Engineer: An aspartate sits among leucines and tyrosines on the strands of our target, the bacterial LytT-family response regulator AlgR. The binder is a helical miniprotein of 90 residues.

The target sequence is: MDKVTQRQQIAAKTYRGVELIPTENIYYFLADQKYVSVRHKNGSVLIDETLKELEQEFGNRFIRIHRNALISLDYLDGLELVSAGQYQVRCREIDERLAVSRRHLPTLRNKIFHL

The starting binder is: MLRELKEVFREAARKLREEGPETAARYYLKALEELERRAESEEDRRIVESIKADVVRGIKASERAGDDAPFMQALFMGLFEASEELEARQ

Analyst: Every structure and binding effect here is computed, with nothing measured. Each variant changes the parent sequence, meaning the best binder so far, and the partners named for a binder residue are always the target's.

Engineer: Binder Ala69, on helix 4, rests against target Arg39 and Gly43. Is A69G bad news for binding?

Analyst: No, it is predicted to be very good news, and it is kept. Glycine only grazes that surface, while binder Asp67 gains a salt bridge to Arg39 and binder Asp68 a hydrogen bond to the Ser44 backbone. Losing the methyl probably lets this end settle closer.

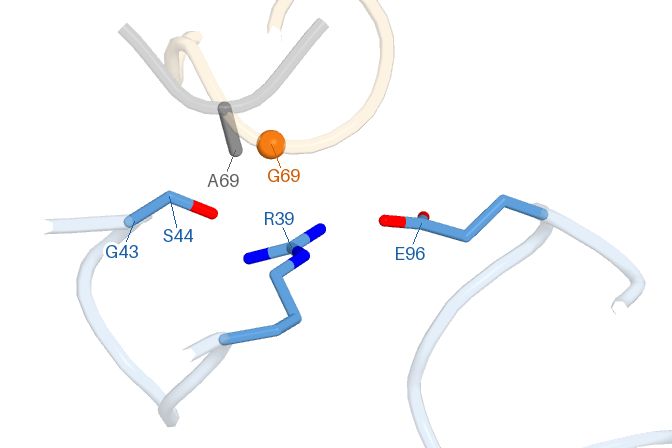
A69G beside target Arg39, Gly43 and Ser44, with the old side chain gray, the new one orange and target residues blue. These views use one predicted model apiece and draw its polar contacts as dashes; some don't hold up in repeat predictions, and the text doesn't count them.

Engineer: Binder Arg17, on helix 1, pairs with Asp48, touches Leu46 and hydrogen-bonds to the Leu46 and Tyr15 backbones. Would R17N lose grip?

Analyst: Yes, its predicted grip loosens, so arginine stays. Only the backbone bond to Tyr15 survives. Asparagine lacks the charge and seems too short for the rest.

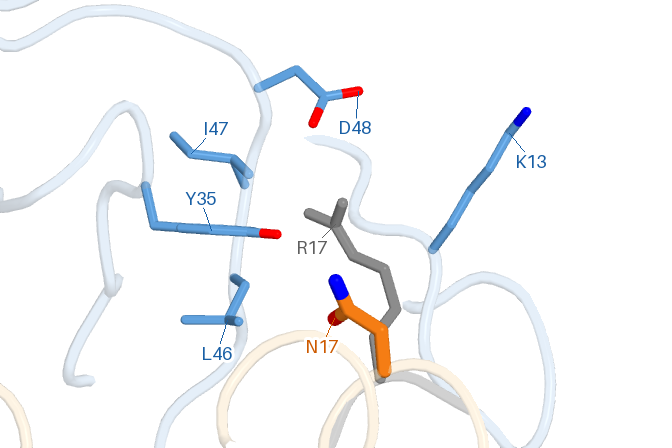
R17N with target Tyr35, Leu46 and Asp48.

Engineer: Binder Phe80, on helix 4, lies against target His66, Arg67 and Asn68, its backbone bonding to Asp32. Does F80W outperform the parent sequence?

Analyst: No, it is predicted to underperform badly and is dropped. Tryptophan keeps only His66 and Arg67, and binder Arg10 and Arg17 lose hydrogen bonds. The larger ring may disturb how the whole binder sits.

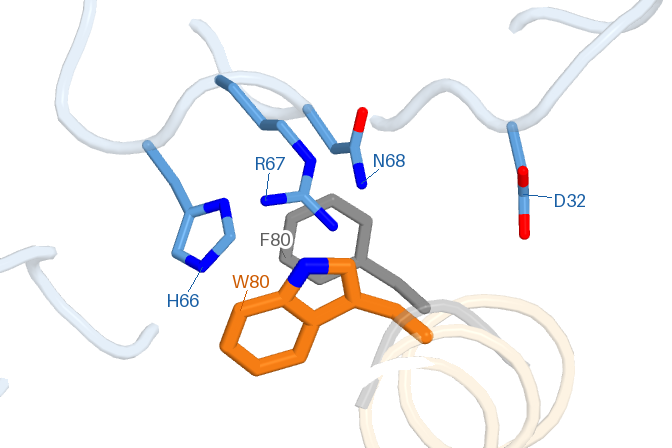
F80W with target Asp32, His66, Arg67 and Asn68.

Engineer: Binder Met72, on helix 4, touches Ser44 and Leu46. Should M72V bind worse than the parent sequence?

Analyst: No, it is expected to bind better and is carried forward. Valine touches only Ser44, while binder Asp67 gains contact with Asn42. A compact side chain may fit more easily against this strand.

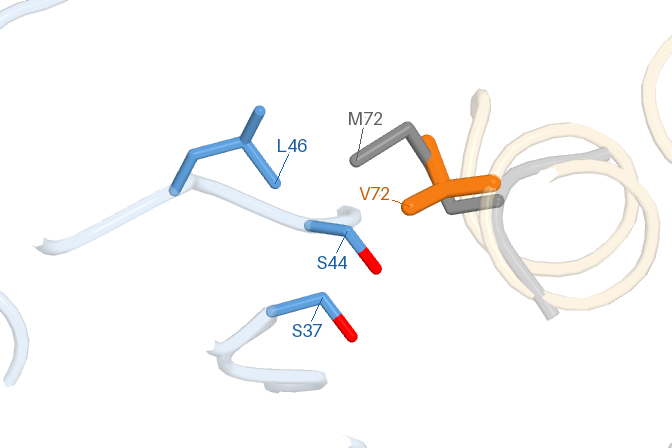
M72V with target Ser37, Ser44 and Leu46.

Engineer: Binder loop residue Asp67 pairs with Arg39 and touches Asn42 and Gly43. On helix 4, Gln73 meets Leu30, Glu96 and the Arg97 backbone, and Met77 meets Leu30. Does D67N/Q73D/M77Q favor binding or disfavor it?

Analyst: It strongly disfavors predicted binding and is discarded. Asn67 loses steady contact, while Gln77 keeps Leu30 and bonds to Tyr28. Asp73 bonds to Arg39 and Ser44 but lies near the negative Glu96. Repulsion could contribute, though no single change can be blamed.

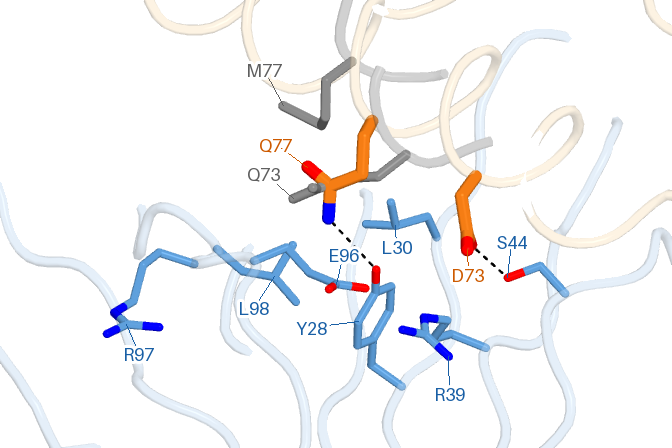
Q73D/M77Q with target Tyr28, Leu30, Arg39 and Glu96.

Engineer: Binder Phe76, on helix 4, covers Leu30, Ala31, Asp32, Tyr35, Val36, Ser37 and Leu46. Further along, Phe80 lies by target His66 through Asn68, and Glu84 pairs with target Arg67. Does F76Q/F80N/E84D improve binding?

Analyst: No, the prediction is roughly neutral, so the parent sequence stands. Gln76 hydrogen-bonds to Asp32, Ser37 and the Leu30 backbone, Asn80 bonds to the Ala31 backbone, and Asp84 keeps the salt bridge. Polar bonds may offset the lost aromatic packing.

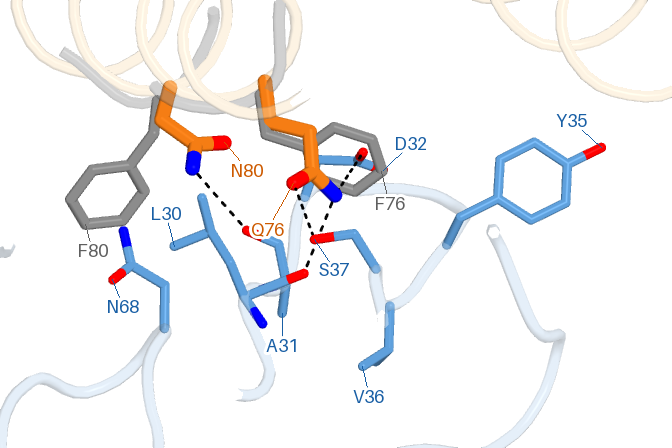
F76Q/F80N with target Leu30, Ala31, Asp32 and Ser37.

Engineer: Is F76R, replacing that same broadly packed ring, bad news for binding?

Analyst: Yes, very bad news in the prediction, and phenylalanine stays. The binder cannot be placed reliably, so there are no new contacts to interpret. A long, charged side chain may simply not fit this patch.

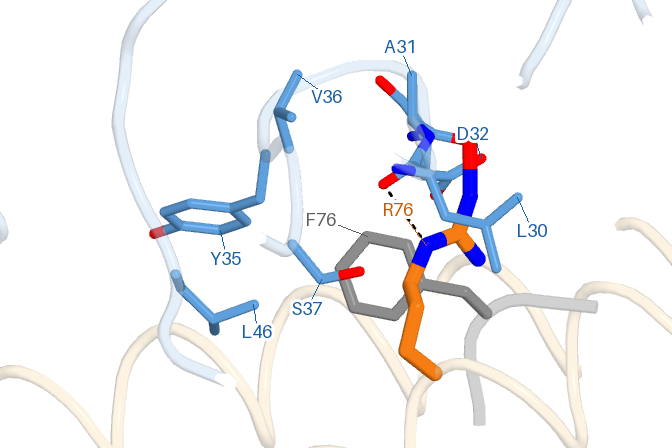
F76R with target Leu30, Asp32, Tyr35 and Leu46.

Engineer: Binder Gln73 touches Leu30 and Glu96 and bonds to the Arg97 backbone. Would Q73V lose grip?

Analyst: Yes, the modelled grip loosens, and it is not kept. Valine meets Arg39, Gly43 and Ser44 instead, and binder Asp67 loses its salt bridge and packing. Without a polar anchor here, the helix may sit differently.

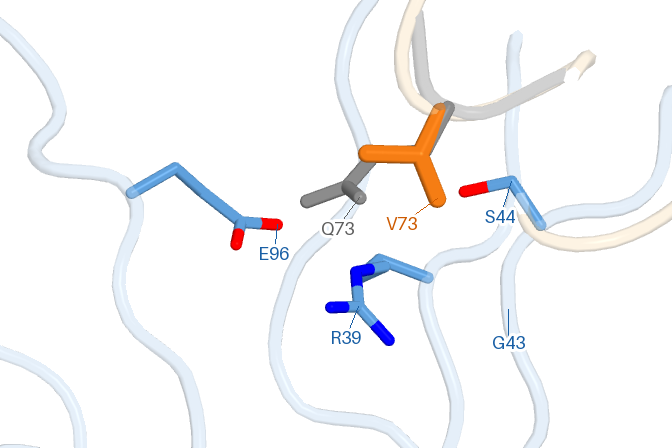
Q73V with target Arg39, Gly43 and Ser44, the old binder laid onto the new pose.

Engineer: Binder Leu16, on helix 1, leans on Leu46. Is it correct that L16W outperforms the parent sequence?

Analyst: No, it is predicted to fall far short, so leucine stays. Tryptophan spreads across Ser44, Val45 and Leu46, while binder Asp67 loses Asn42 and binder Phe76 loses Val36. Its bulk may wedge the surfaces apart.

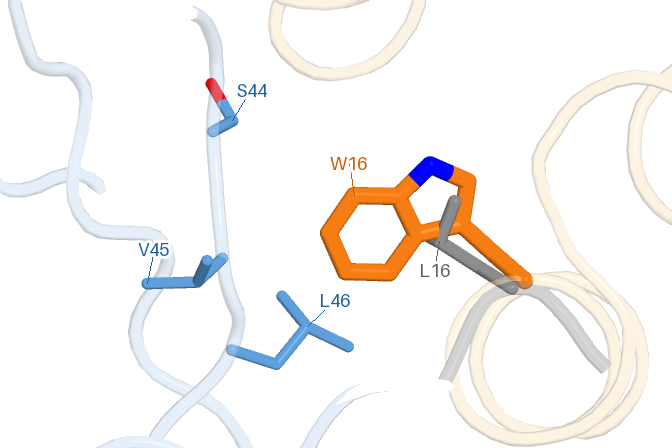
L16W with target Ser44, Val45 and Leu46.

Engineer: Q73T also replaces the glutamine that reaches target Leu30, Glu96 and Arg97. Should this variant bind worse?

Analyst: No, it is expected to bind better and becomes the parent sequence. Threonine keeps Leu30 and Glu96, and both touches and hydrogen-bonds to Tyr28. Valine is similar in size, so the hydroxyl probably makes the difference.

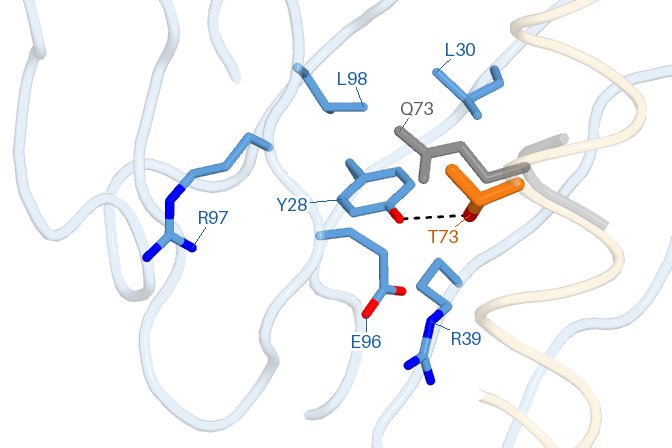
Q73T with target Tyr28, Leu30 and Glu96.

Engineer: Binder Phe9, on helix 1, touches Asp32. Does F9H favor binding or disfavor it?

Analyst: Neither, the prediction suggests, and phenylalanine remains. Histidine adds a hydrogen bond to Asp32, but binder Arg17 trades Leu46 for the Lys13 backbone, and binder Phe76 loses Tyr35. Gains and losses may cancel.

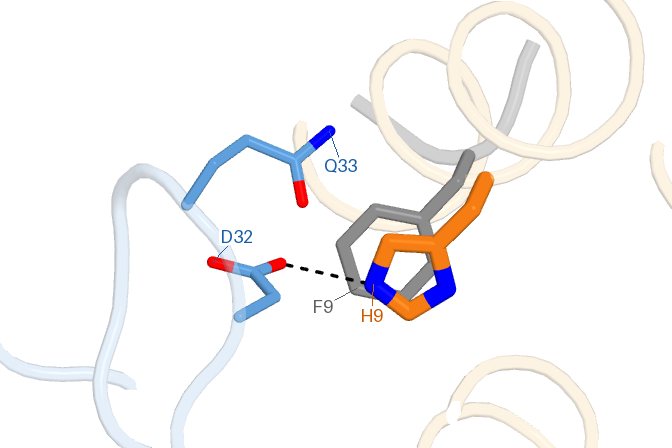
F9H with target Asp32 and Gln33.

Engineer: In the binder, Ser50 on helix 3 has no steady partner, Asp67 meets Arg39, Asn42 and Gly43, and Leu79 on helix 4 just brushes Asp32. Does S50R/D67N/L79H improve binding?

Analyst: Yes, predicted binding improves, and all three changes are kept. Arg50 makes no lasting contact, and Asn67 keeps its packing without the salt bridge. His79 hydrogen-bonds to Asp32 and touches Gln33, which binder Lys6, Phe9 and Arg10 now also meet. That cluster may help, but no change is isolated.

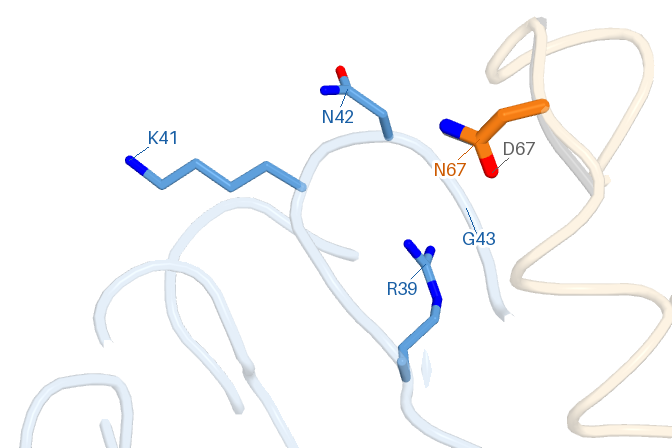
D67N with target Arg39, Asn42 and Gly43.

Engineer: Is H79K, replacing the histidine on target Asp32 and Gln33, bad news?

Analyst: No, it is predicted to be neither good nor bad, and histidine stays. Lysine forms a salt bridge with Asp32, and binder Glu87 gains one with target Arg67. Either polar partner seems to suit the aspartate.

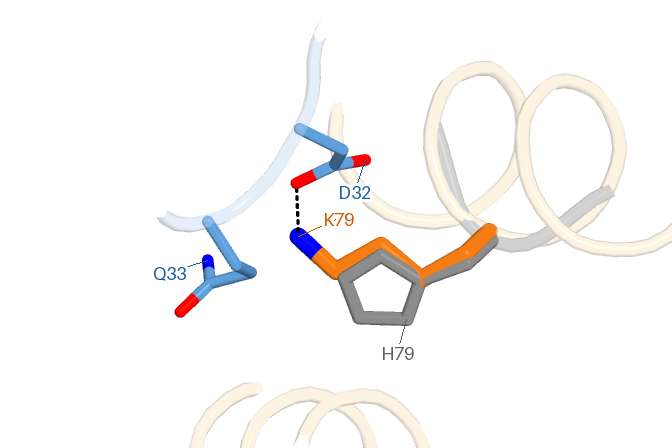
H79K with target Asp32 and Gln33.

Engineer: Binder Gly69 skims Arg39, Gly43, Ser44 and Glu96. Would G69A lose grip in this parent sequence?

Analyst: Yes, the computed grip loosens, so glycine stays. Alanine again presses on Arg39 and Gly43, where its methyl probably acts as a spacer.

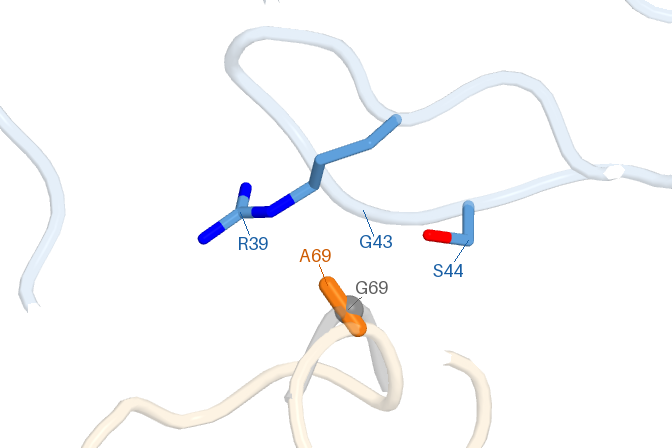
G69A with target Arg39, Gly43 and Ser44.

Engineer: Binder Pro21, on helix 2, rests on Tyr15. Does P21D outperform the parent sequence?

Analyst: No, predicted performance is on par, and proline remains. Aspartate finds no stable partner, suggesting that this contact contributes little.

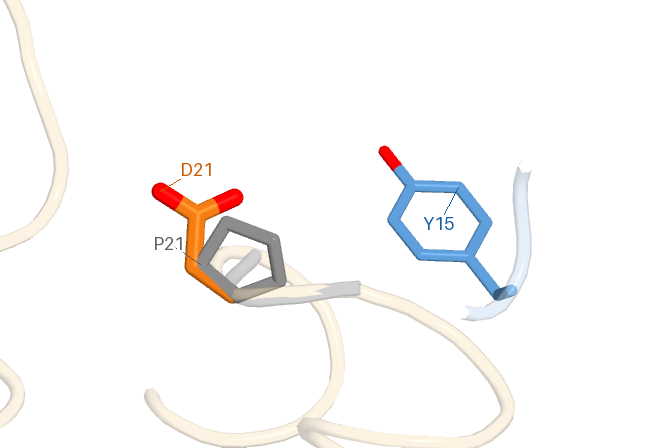
P21D with target Tyr15.

Engineer: Binder Thr73 bonds to Tyr28 and touches Leu30 and Glu96. Should T73I bind worse?

Analyst: Yes, it is expected to bind far worse and is dropped. Isoleucine touches all three and adds Leu98, but cannot hydrogen-bond to Tyr28. As with valine, nonpolar packing seems a poor substitute for a polar bond here.

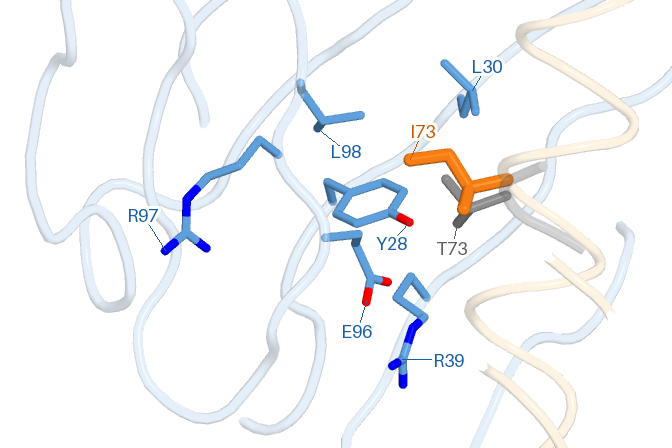
T73I with target Tyr28, Leu30, Glu96 and Leu98.

Engineer: Binder Asp68, on helix 4, hydrogen-bonds to the Ser44 backbone. Does D68H favor binding or disfavor it?

Analyst: Neither, by prediction, so aspartate stays. Histidine has no consistent contact, which suggests that the bond is dispensable.

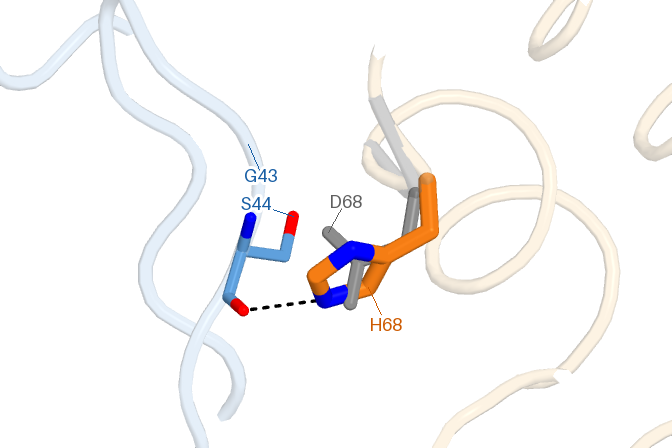
D68H with target Gly43 and Ser44.

Engineer: Does G69E improve binding, where glycine lightly meets target Arg39, Gly43, Ser44 and Glu96?

Analyst: No, predicted binding worsens, and it is set aside. Glutamate bonds to His40 and the Ser44 backbone and lies along Gly43 to Val45, but approaches the negative Glu19. The pose shifts, and binder Arg17 loses Tyr15 and Leu46. Displacement and repulsion probably outweigh the new bonds.

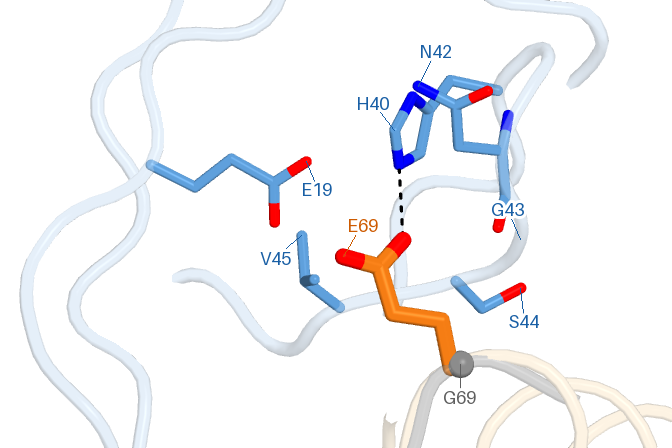
G69E with target Glu19, His40 and Ser44, the old binder laid onto the new pose.

Engineer: G69L puts a hydrophobic side chain at that same lightly touching position. Is that bad news?

Analyst: Yes, the predicted loss is large, and glycine stays. Leucine sits against Arg39 and Gly43, while binder Asn67 loses Asn42 and binder Arg17 loses its bond to Leu46. There appears to be too little room for a side chain.

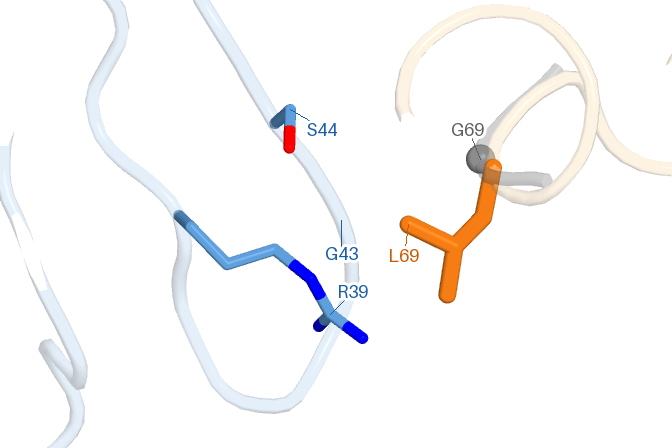
G69L with target Arg39, Gly43 and Ser44, the old binder laid onto the new pose.

Engineer: Which design comes out best overall?

Analyst: The one carrying S50R/D67N/A69G/M72V/Q73T/L79H. It is predicted to bind far better than the start, with a confidently modelled interface.

Its sequence is: MLRELKEVFREAARKLREEGPETAARYYLKALEELERRAESEEDRRIVERIKADVVRGIKASERAGNDGPFVTALFMGHFEASEELEARQ

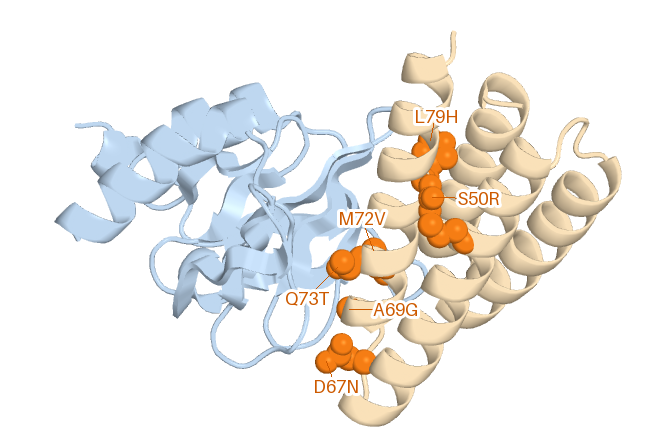
The whole final complex, with the target pale blue, the binder pale orange and side chains that differ from the start as orange spheres.

Engineer: So what does this target want from a binder?

Analyst: The predictions favor binder helix 4 lying close against the strands, with glycine at 69, a compact valine at 72 and threonine at 73 bonding to target Tyr28. Binder Phe76 and Phe80 supply broad packing, although a combined polar replacement does about as well. Histidine or lysine at 79 suits target Asp32. On helix 1, the predictions favor leucine at 16 and a long, positive Arg17 reaching target Leu46 and Asp48. Binder positions 9, 21 and 68 tolerate the changes tried.

They disfavor every side chain tried at 69, valine or isoleucine at 73, arginine at 76, and tryptophan at 16 or 80. On this surface, added contact appears to be worth less than a close fit.